# Antibody variants against the OmpA-like domain of Brucella BMEII0036

The antibody Fv covered a partly hydrophobic helical face, with a neighbouring loop and strand, on the OmpA-like domain of BMEII0036, a putative type IV secretion system outer membrane lipoprotein from Brucella melitensis. All structures and outcomes here were predicted, and none rests on a binding measurement.

Target sequence: WPARPPKQTVNVYFPQDVTVFRPTSAQINQLHTLLWPVPKHINVRGLTDNSCPPPGDTQVARVRALAIYNWLINQGVPASRITISYAPVKDYASNAPLSPGRVLNRRVDIEILRK

Starting Fv: VH: QVQLVQSGAEVKKPGASVKVSCKASGYTFTSYFIHWVRQAPGQGLEWVGWILPREGFTFYAQKFRGRVTMTRDTSISTAYMELSRLRSDDTAVYYCARSPLNENGFFGALDPWGRGTLVTVSS VL: QAVLTQPPSVSGAPGQRVTISCTGSSSNIGAGEDVHWYQQLPGTAPKLLIYENNKRPSGVPDRFSGSKSGTSASLAITGLQAEDEADYYCQSWDNRLIRIVFGGGTQLTVL

The predicted pose of the binder on its target:
Amino acid sequence: WPARPPKQTVNVYFPQDVTVFRPTSAQINQLHTLLWPVPKHINVRGLTDNSCPPPGDTQVARVRALAIYNWLINQGVPASRITISYAPVKDYASNAPLSPGRVLNRRVDIEILRK
Amino acid sequence: QVQLVQSGAEVKKPGASVKVSCKASGYTFTSYFIHWVRQAPGQGLEWVGWILPREGFTFYAQKFRGRVTMTRDTSISTAYMELSRLRSDDTAVYYCARSPLNENGFFGALDPWGRGTLVTVSS
Amino acid sequence: QAVLTQPPSVSGAPGQRVTISCTGSSSNIGAGEDVHWYQQLPGTAPKLLIYENNKRPSGVPDRFSGSKSGTSASLAITGLQAEDEADYYCQSWDNRLIRIVFGGGTQLTVL
Repeated sequence: WPARPPKQTVNVYFPQDVTVFRPTSAQINQLHTLLWPVPKHINVRGLTDNSCPPPGDTQVARVRALAIYNWLINQGVPASRITISYAPVKDYASNAPLSPGRVLNRRVDIEILRK
Repeated sequence: QVQLVQSGAEVKKPGASVKVSCKASGYTFTSYFIHWVRQAPGQGLEWVGWILPREGFTFYAQKFRGRVTMTRDTSISTAYMELSRLRSDDTAVYYCARSPLNENGFFGALDPWGRGTLVTVSS
Repeated sequence: QAVLTQPPSVSGAPGQRVTISCTGSSSNIGAGEDVHWYQQLPGTAPKLLIYENNKRPSGVPDRFSGSKSGTSASLAITGLQAEDEADYYCQSWDNRLIRIVFGGGTQLTVL
């Protein structure tokens, strides 16, 4: 088997106002490949579109992260291996967007650690 | 005007299941969470989980995962909670309660509450 | 044991001021999560009393007030009246346990 990298991140983008995680077949296949064998740890981070999000955007980011957590639990990932965070507004604001587009921050990042 | 009307009291034996209903009126059912909270006799409040009726999104406290199922029927604005493999320590009043989808953070403020449904589990 | 710690009971005379504490941790109140308060009269469902730390819903008298600081919250009741005799619960969200958490409840007695 080729060696797997010690850290991999899957970015899950949500349409505006959508909080339910409904993965495509391609996303399911990608995630199943990464989740088996069960990783050492998974960080689930809910993000928003801007550096000082309105309170409603913060709630949406939290619900999205919980939807991903729920899905991972249902796939058999032990809860003890999952940490959920709601990307701190301060850290989000001090880090430039990964690209010039601010829309790329309407997402949940699934960071998989194999160590 | 906003009301949550719950089904009547239930008496069950250990190992059985119970399904409690919560009919909503006076607001847009699909735009608010419905939570389930229980209270054993003489005890405090314990959160069971929620459902968001529009999409059927459920989230359960870890303690109840595997035994609880929350569903809804949007055509009659009714939420349901089913608890299986009942034990005597499941004896409690089960409340449904509403919270907004888009308030600050996960504030979970519960308003209004149903009157509660007493579920008694005895042999 | 409740995740949020409240005194089991408090008491006061009519007209007096009482406070009810709600002590959490860095994973809930200390993480900036809001605190809500409920009043439960004997034999009834809980009723929302204070939401988002210090806001009162319509119909709740201004003698009820809430505050939050650090890892703790407090409910204050001034001008204590006999009808205030009830159980009071605080509630927040816990980021480690990933659930809604309640305090153990405080029984208020009006002497």

Numbering is sequential along each chain, and residues without a heavy-chain or light-chain label belong to the target. Initially, antibody aromatic rings covered Val63, Leu66, Ala67 and Tyr69, the CDR-H3 backbone hydrogen-bonded to Gln59, and light-chain Glu33 formed a salt bridge with Arg62. Each design was made from and compared with the template, the best design up to that point.

## 1. Heavy-chain G105R

G105R in CDR-H3 left the modelled interface about the same. Heavy-chain Gly105 had hydrogen-bonded to Gln59 through its backbone, whereas arginine only grazed Thr58, Gln59 and Arg62. A new backbone bond between heavy-chain Asn102 and Gly56 may have compensated.

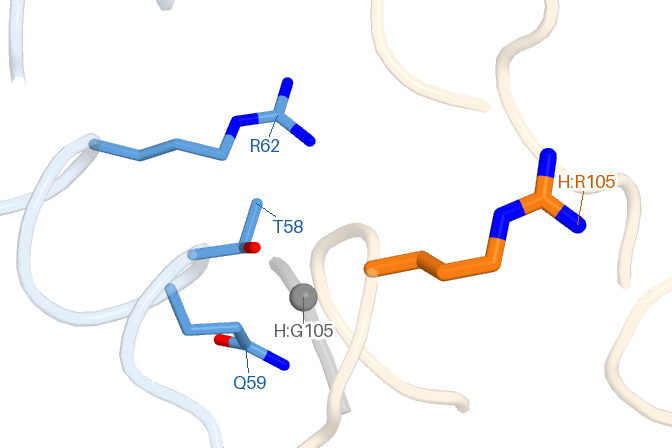
Heavy-chain G105R, old residue in gray and new in orange, with target Thr58, Gln59 and Arg62 in blue. In every panel, a dashed line is a polar contact in that particular model; some don't hold up in repeat predictions, and the text doesn't count them.

## 2. Heavy-chain L101I and N104K

With L101I and N104K, the modelled interface deteriorated. Isoleucine kept the backbone bond to Gln59 and lysine added one to Pro55, but heavy-chain Phe106 lost its packing against Gln59, Arg62 and Val63. Neither change could be blamed individually.

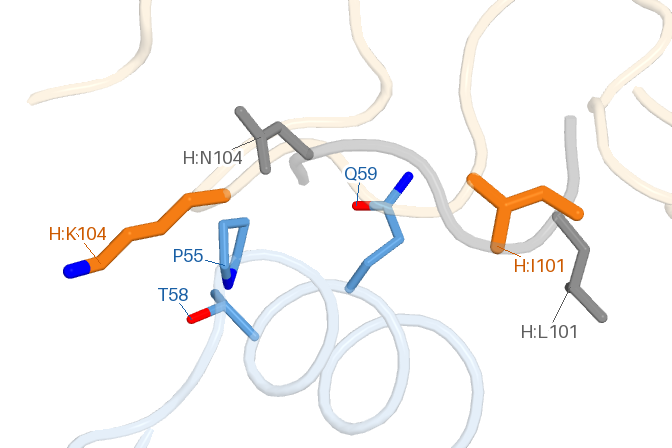
Heavy-chain L101I and N104K with target Pro55, Thr58 and Gln59.

## 3. Heavy-chain N104P

N104P made little difference to the modelled interface. Proline, which restricts the backbone, rested against Pro55 as asparagine had. Heavy-chain Leu101 traded its Gln59 bond for hydrophobic contact with Val60 and Val63.

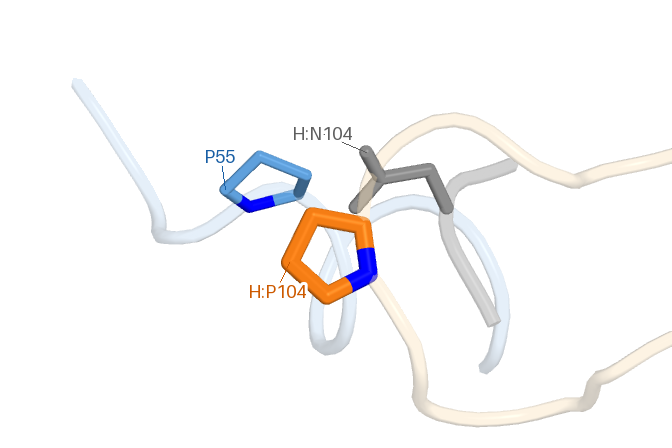
Heavy-chain N104P with target Pro55.

## 4. Heavy-chain E55D and light-chain I98L

Together, E55D and I98L improved the modelled interface, and both entered the template. In CDR-H2, glutamate had merely leaned on Val20; the shorter aspartate also hydrogen-bonded to the Thr19 side chain and the Thr19 and Val20 backbone, suggesting a better-placed carboxylate. Neighbouring heavy-chain Arg54 engaged Asp17. In CDR-L3, leucine added Leu66 to the existing Tyr69 and Ile84 contacts. Either change could have supplied the gain.

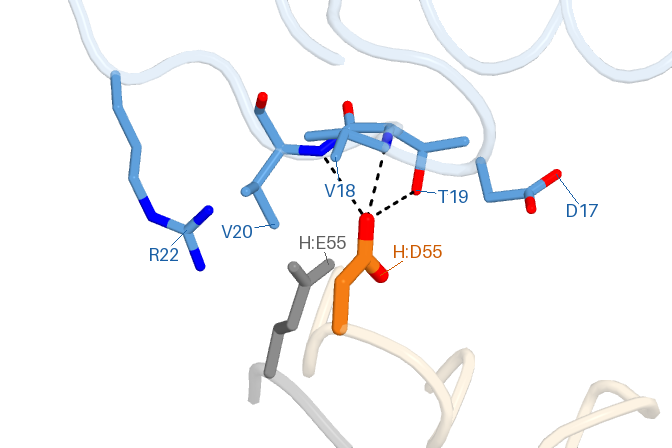
Heavy-chain E55D with target Asp17, Val18, Thr19, Val20 and Arg22.

## 5. Heavy-chain N102R and F107N

When N102R was paired with F107N, the modelled interface deteriorated. Arginine lacked its predecessor's backbone bond to Gln59, and removing the phenylalanine ring ended its packing against Gln59 and Arg62. The small, polar replacement found no steady partner.

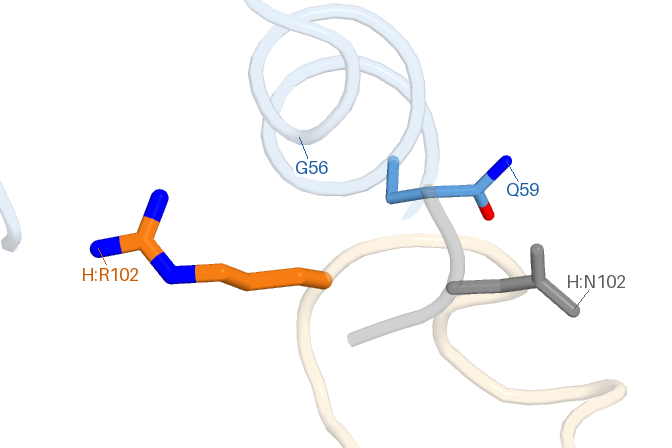
Heavy-chain N102R with target Gly56 and Gln59.

## 6. Heavy-chain F57Q

After F57Q in CDR-H2, the modelled interface deteriorated. Phenylalanine had covered Val63, Leu66 and Ala67, while glutamine retained only Ala67. Reduced hydrophobic cover may have mattered in this template.

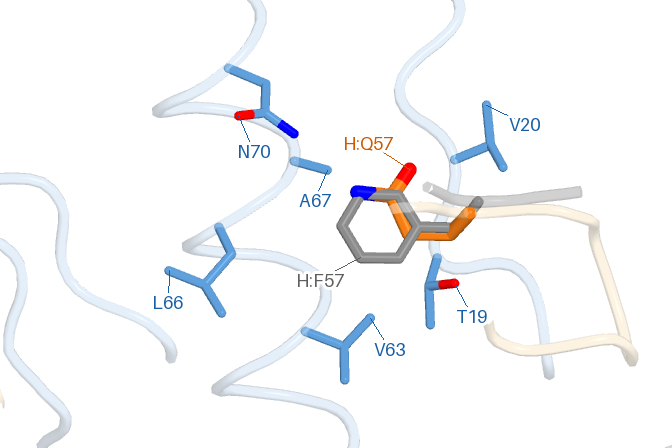
Heavy-chain F57Q with target residues including Val63, Leu66 and Ala67.

## 7. Heavy-chain G105Y

G105Y left the modelled interface essentially level. Glycine had only skimmed the target in this template; tyrosine lay against Thr58 and Tyr86 and made hydrogen bonds with Arg62 and the Tyr86 backbone. The contacts did not explain the absence of a gain.

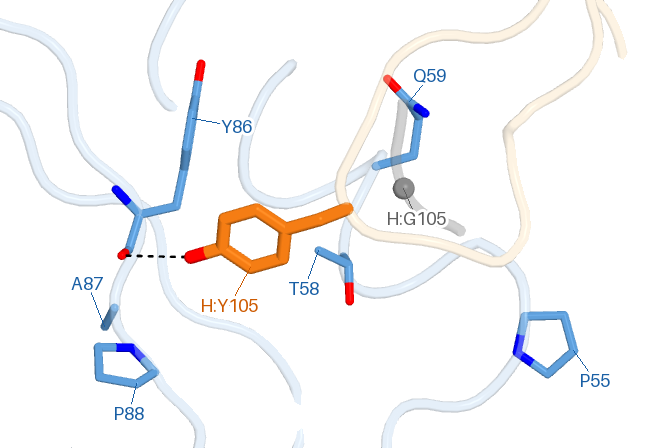
Heavy-chain G105Y with target residues including Thr58, Gln59 and Tyr86.

## 8. Heavy-chain F59M and light-chain W93Q

With F59M and W93Q, the modelled interface deteriorated sharply, and the antibody could not be placed reliably. The phenylalanine had covered Leu66, Tyr69 and Asn70, and the tryptophan had also met Leu66. At least one ring was probably an important hydrophobic anchor.

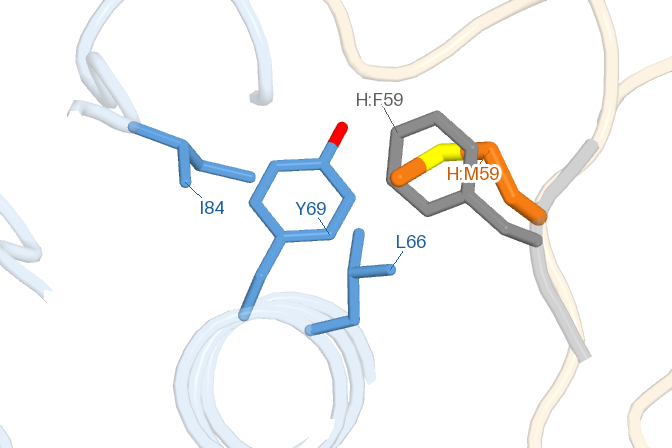
Heavy-chain F59M with target Leu66, Tyr69 and Ile84, the template overlaid on the new pose.

## 9. Heavy-chain E103G

E103G improved the modelled interface slightly and was carried forward. Glutamate had only brushed Pro55 and Gly56. Glycine hydrogen-bonded to Gln59 through its backbone, and heavy-chain Leu101 regained a similar bond, perhaps because added flexibility let CDR-H3 settle around Gln59.

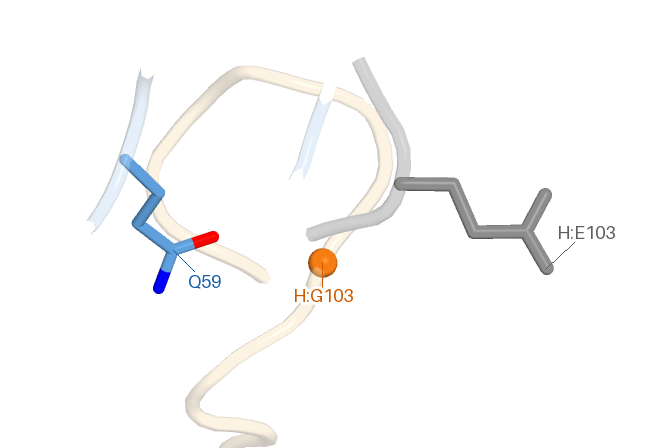
Heavy-chain E103G with target Gln59, the previous template overlaid on the new pose.

## 10. Heavy-chain F57M and light-chain L98I

F57M with the reversion L98I had no appreciable effect on the modelled interface. Methionine kept Ala67 but exchanged Val63 and Leu66 for Thr19 and Val20, while isoleucine gave up Leu66. Both changes may have been neutral, or their effects may have cancelled.

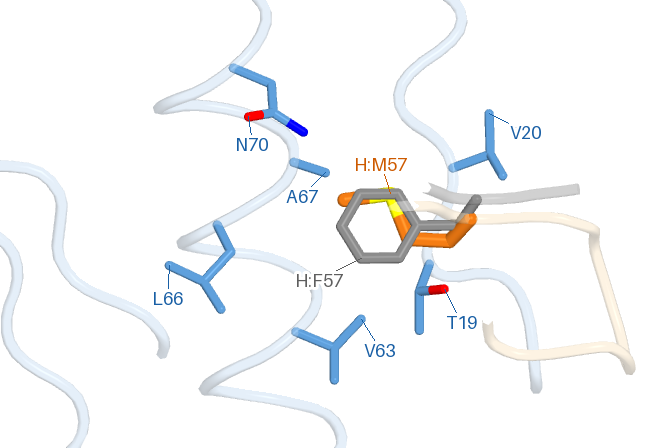
Heavy-chain F57M with target residues including Thr19, Val20 and Ala67.

## 11. Heavy-chain G105S

Under G105S, the modelled interface held steady. Glycine's contacts had been marginal, and serine made no lasting ones. Heavy-chain Leu101 and Gly103 lost their backbone bonds to Gln59, but heavy-chain Asn102 gained one, suggesting an adaptable loop.

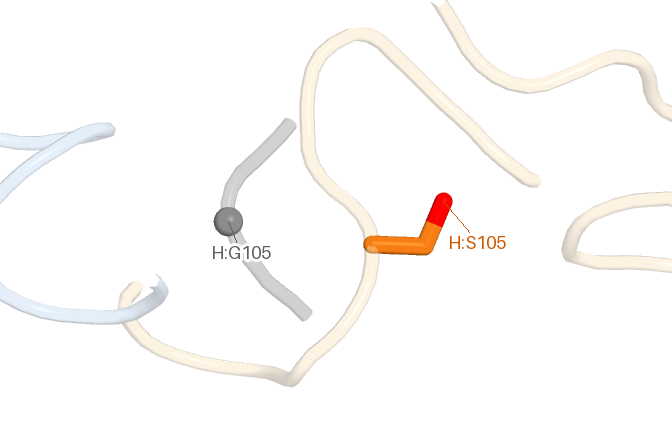
Heavy-chain G105S, the template overlaid on the new pose, with no target residue near enough to draw.

## 12. Heavy-chain W50Y and light-chain N95K

W50Y and N95K together caused the modelled interface to deteriorate greatly. Tryptophan had pressed against Leu66, which the smaller tyrosine scarcely reached. Lysine lost the asparagine's hydrogen bond to Arg62 and may have been repelled by its positive charge. The two effects could not be separated.

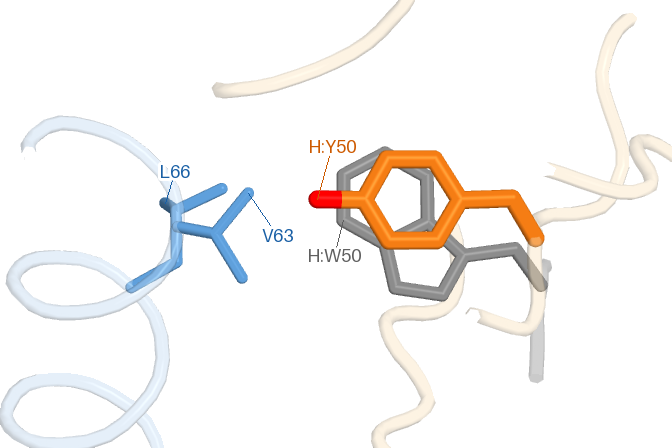
Heavy-chain W50Y with target Val63 and Leu66.

## 13. Heavy-chain L101N and N104L

Following L101N and N104L, the modelled interface deteriorated. Heavy-chain positions 100, 101 and 103 lost their backbone bonds to Gln59, and the new leucine found no stable contact. A loosened hold on Gln59 was a plausible cause.

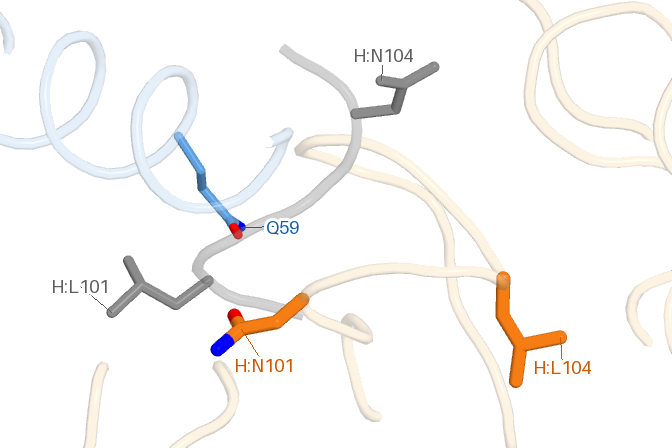
Heavy-chain L101N and N104L with target Gln59, the template overlaid on the new pose.

## 14. Heavy-chain F33Y

With F33Y alone, the modelled interface deteriorated severely. This CDR-H1 phenylalanine had lightly touched Gln59 and Val63. The antibody now adopted a different pose, with tyrosine hydrogen-bonding to His32 and lying against Trp36. The original pose may have had no room for the hydroxyl, although the contacts did not establish this.

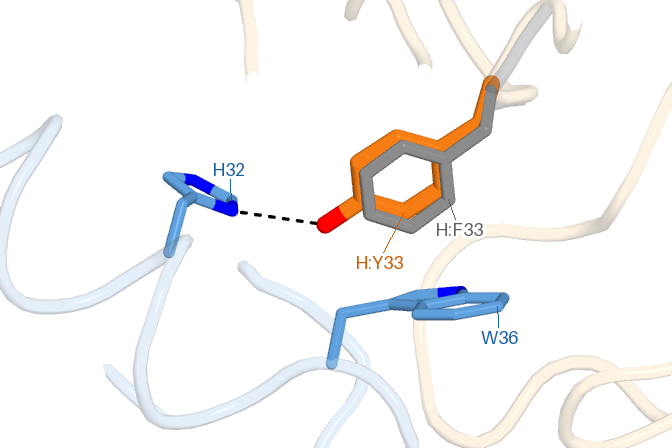
Heavy-chain F33Y with target His32 and Trp36, the template overlaid on the new pose.

## 15. Heavy-chain F57Q

Repeated on the template carrying heavy-chain E103G, F57Q left the modelled interface about the same. Glutamine again kept Ala67 and lost Val63 and Leu66. The contacts did not explain the contrast with design 6, but the ring appeared dispensable here.

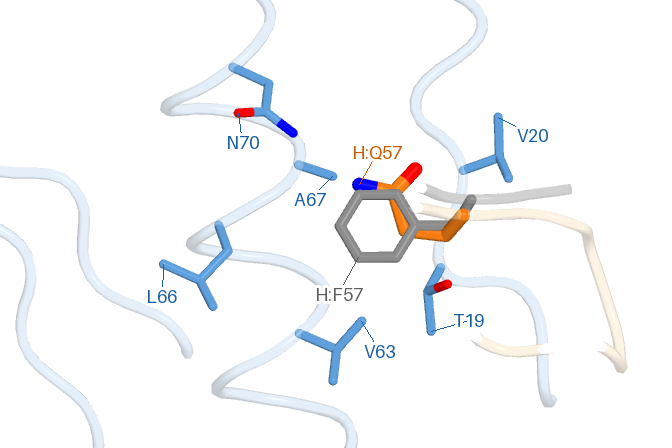
Heavy-chain F57Q with target residues including Val63, Leu66 and Ala67.

## 16. Heavy-chain F57M and N104R

Combining F57M with N104R improved the modelled interface, and both were retained. The flexible, nonpolar methionine left Val63 and Leu66 to bridge Val20 and Ala67, while heavy-chain Trp50 shifted from Leu66 to Val63. Arginine had no steady target contact, but an indirect contribution remained possible, since neither change was tested alone.

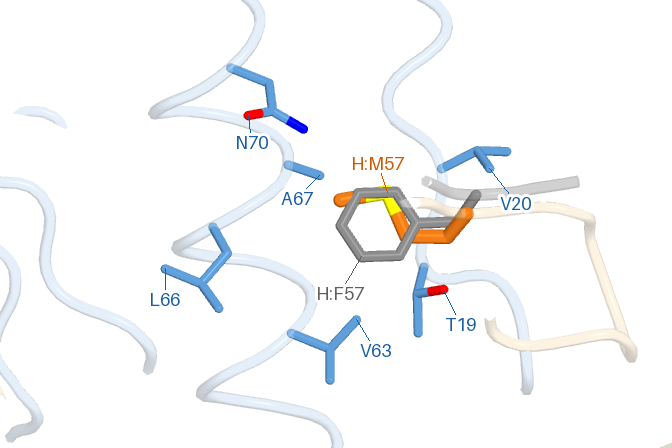
Heavy-chain F57M with target residues including Val20, Val63 and Ala67.

## 17. Heavy-chain N102Y and light-chain L98I

With N102Y and L98I, the modelled interface deteriorated. Both positions kept their partners, Gly56 for tyrosine and Tyr69 and Ile84 for isoleucine, so direct contacts offered no explanation. Elsewhere, heavy-chain Trp50 lost Val63 and heavy-chain Arg54 lost Asp17.

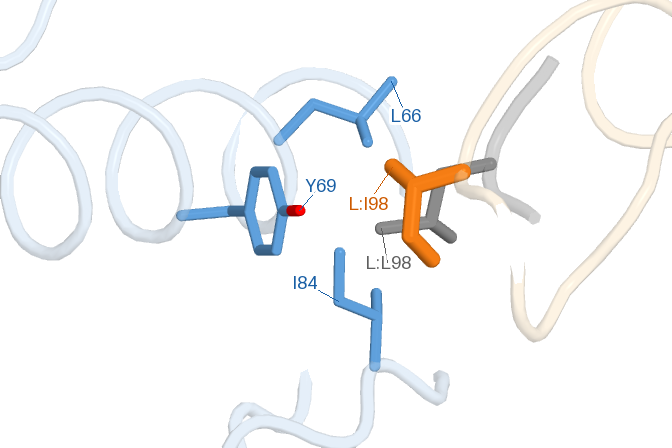
Light-chain L98I with target Leu66, Tyr69 and Ile84.

## 18. Heavy-chain F107E

F107E left the modelled interface comparable to the template's. The position lost its backbone bond to Gln59, and glutamate only grazed Arg62, forming no salt bridge. New packing of heavy-chain Leu101 against Gln59 and Val60 may have offset the loss.

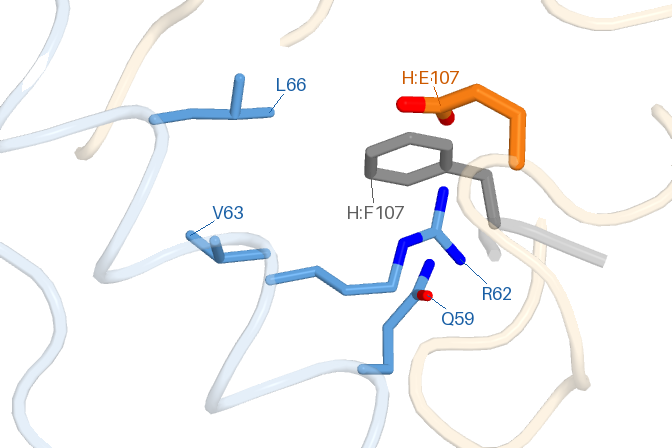
Heavy-chain F107E with target Gln59, Arg62, Val63 and Leu66.

## The best design and what the predictions favored

Design 16 ranked highest, carrying heavy-chain E55D, F57M, E103G and N104R with light-chain I98L. Its modelled interface was greatly improved over the start and was predicted with moderate confidence.

Final Fv: VH: QVQLVQSGAEVKKPGASVKVSCKASGYTFTSYFIHWVRQAPGQGLEWVGWILPRDGMTFYAQKFRGRVTMTRDTSISTAYMELSRLRSDDTAVYYCARSPLNGRGFFGALDPWGRGTLVTVSS VL: QAVLTQPPSVSGAPGQRVTISCTGSSSNIGAGEDVHWYQQLPGTAPKLLIYENNKRPSGVPDRFSGSKSGTSASLAITGLQAEDEADYYCQSWDNRLLRIVFGGGTQLTVL

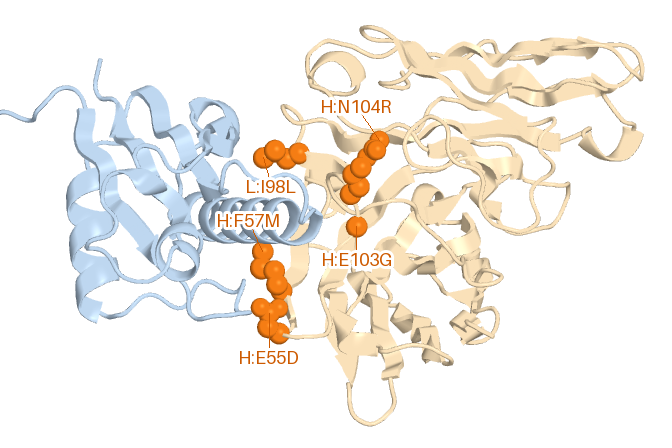
The final complex, with the target pale blue, the antibody pale orange and side chains differing from the start as orange spheres.

The predictions favored aromatic cover of Val63, Leu66 and Tyr69 by heavy-chain Phe33, Trp50 and Phe59 and light-chain Trp93. Around that core, they favored a short carboxylate at heavy-chain 55 for the Thr19–Val20 loop, methionine at heavy-chain 57, and leucine at light-chain 98 against Tyr69 and Ile84, although each arrived in a paired change. Light-chain Glu33 supplied a countercharge for Arg62, and heavy-chain Thr58 and Arg65 hydrogen-bonded to Asn70. CDR-H3 held Gln59 through its backbone, with glycine slightly preferred at heavy-chain 103 and varied side chains tolerated at heavy-chain 105.

The predictions argued most strongly against tyrosine at heavy-chain 33 and against the paired changes that replaced the other core aromatics. They also favored keeping heavy-chain Leu101 and Asn102, since every design altering either deteriorated, though always alongside a second change.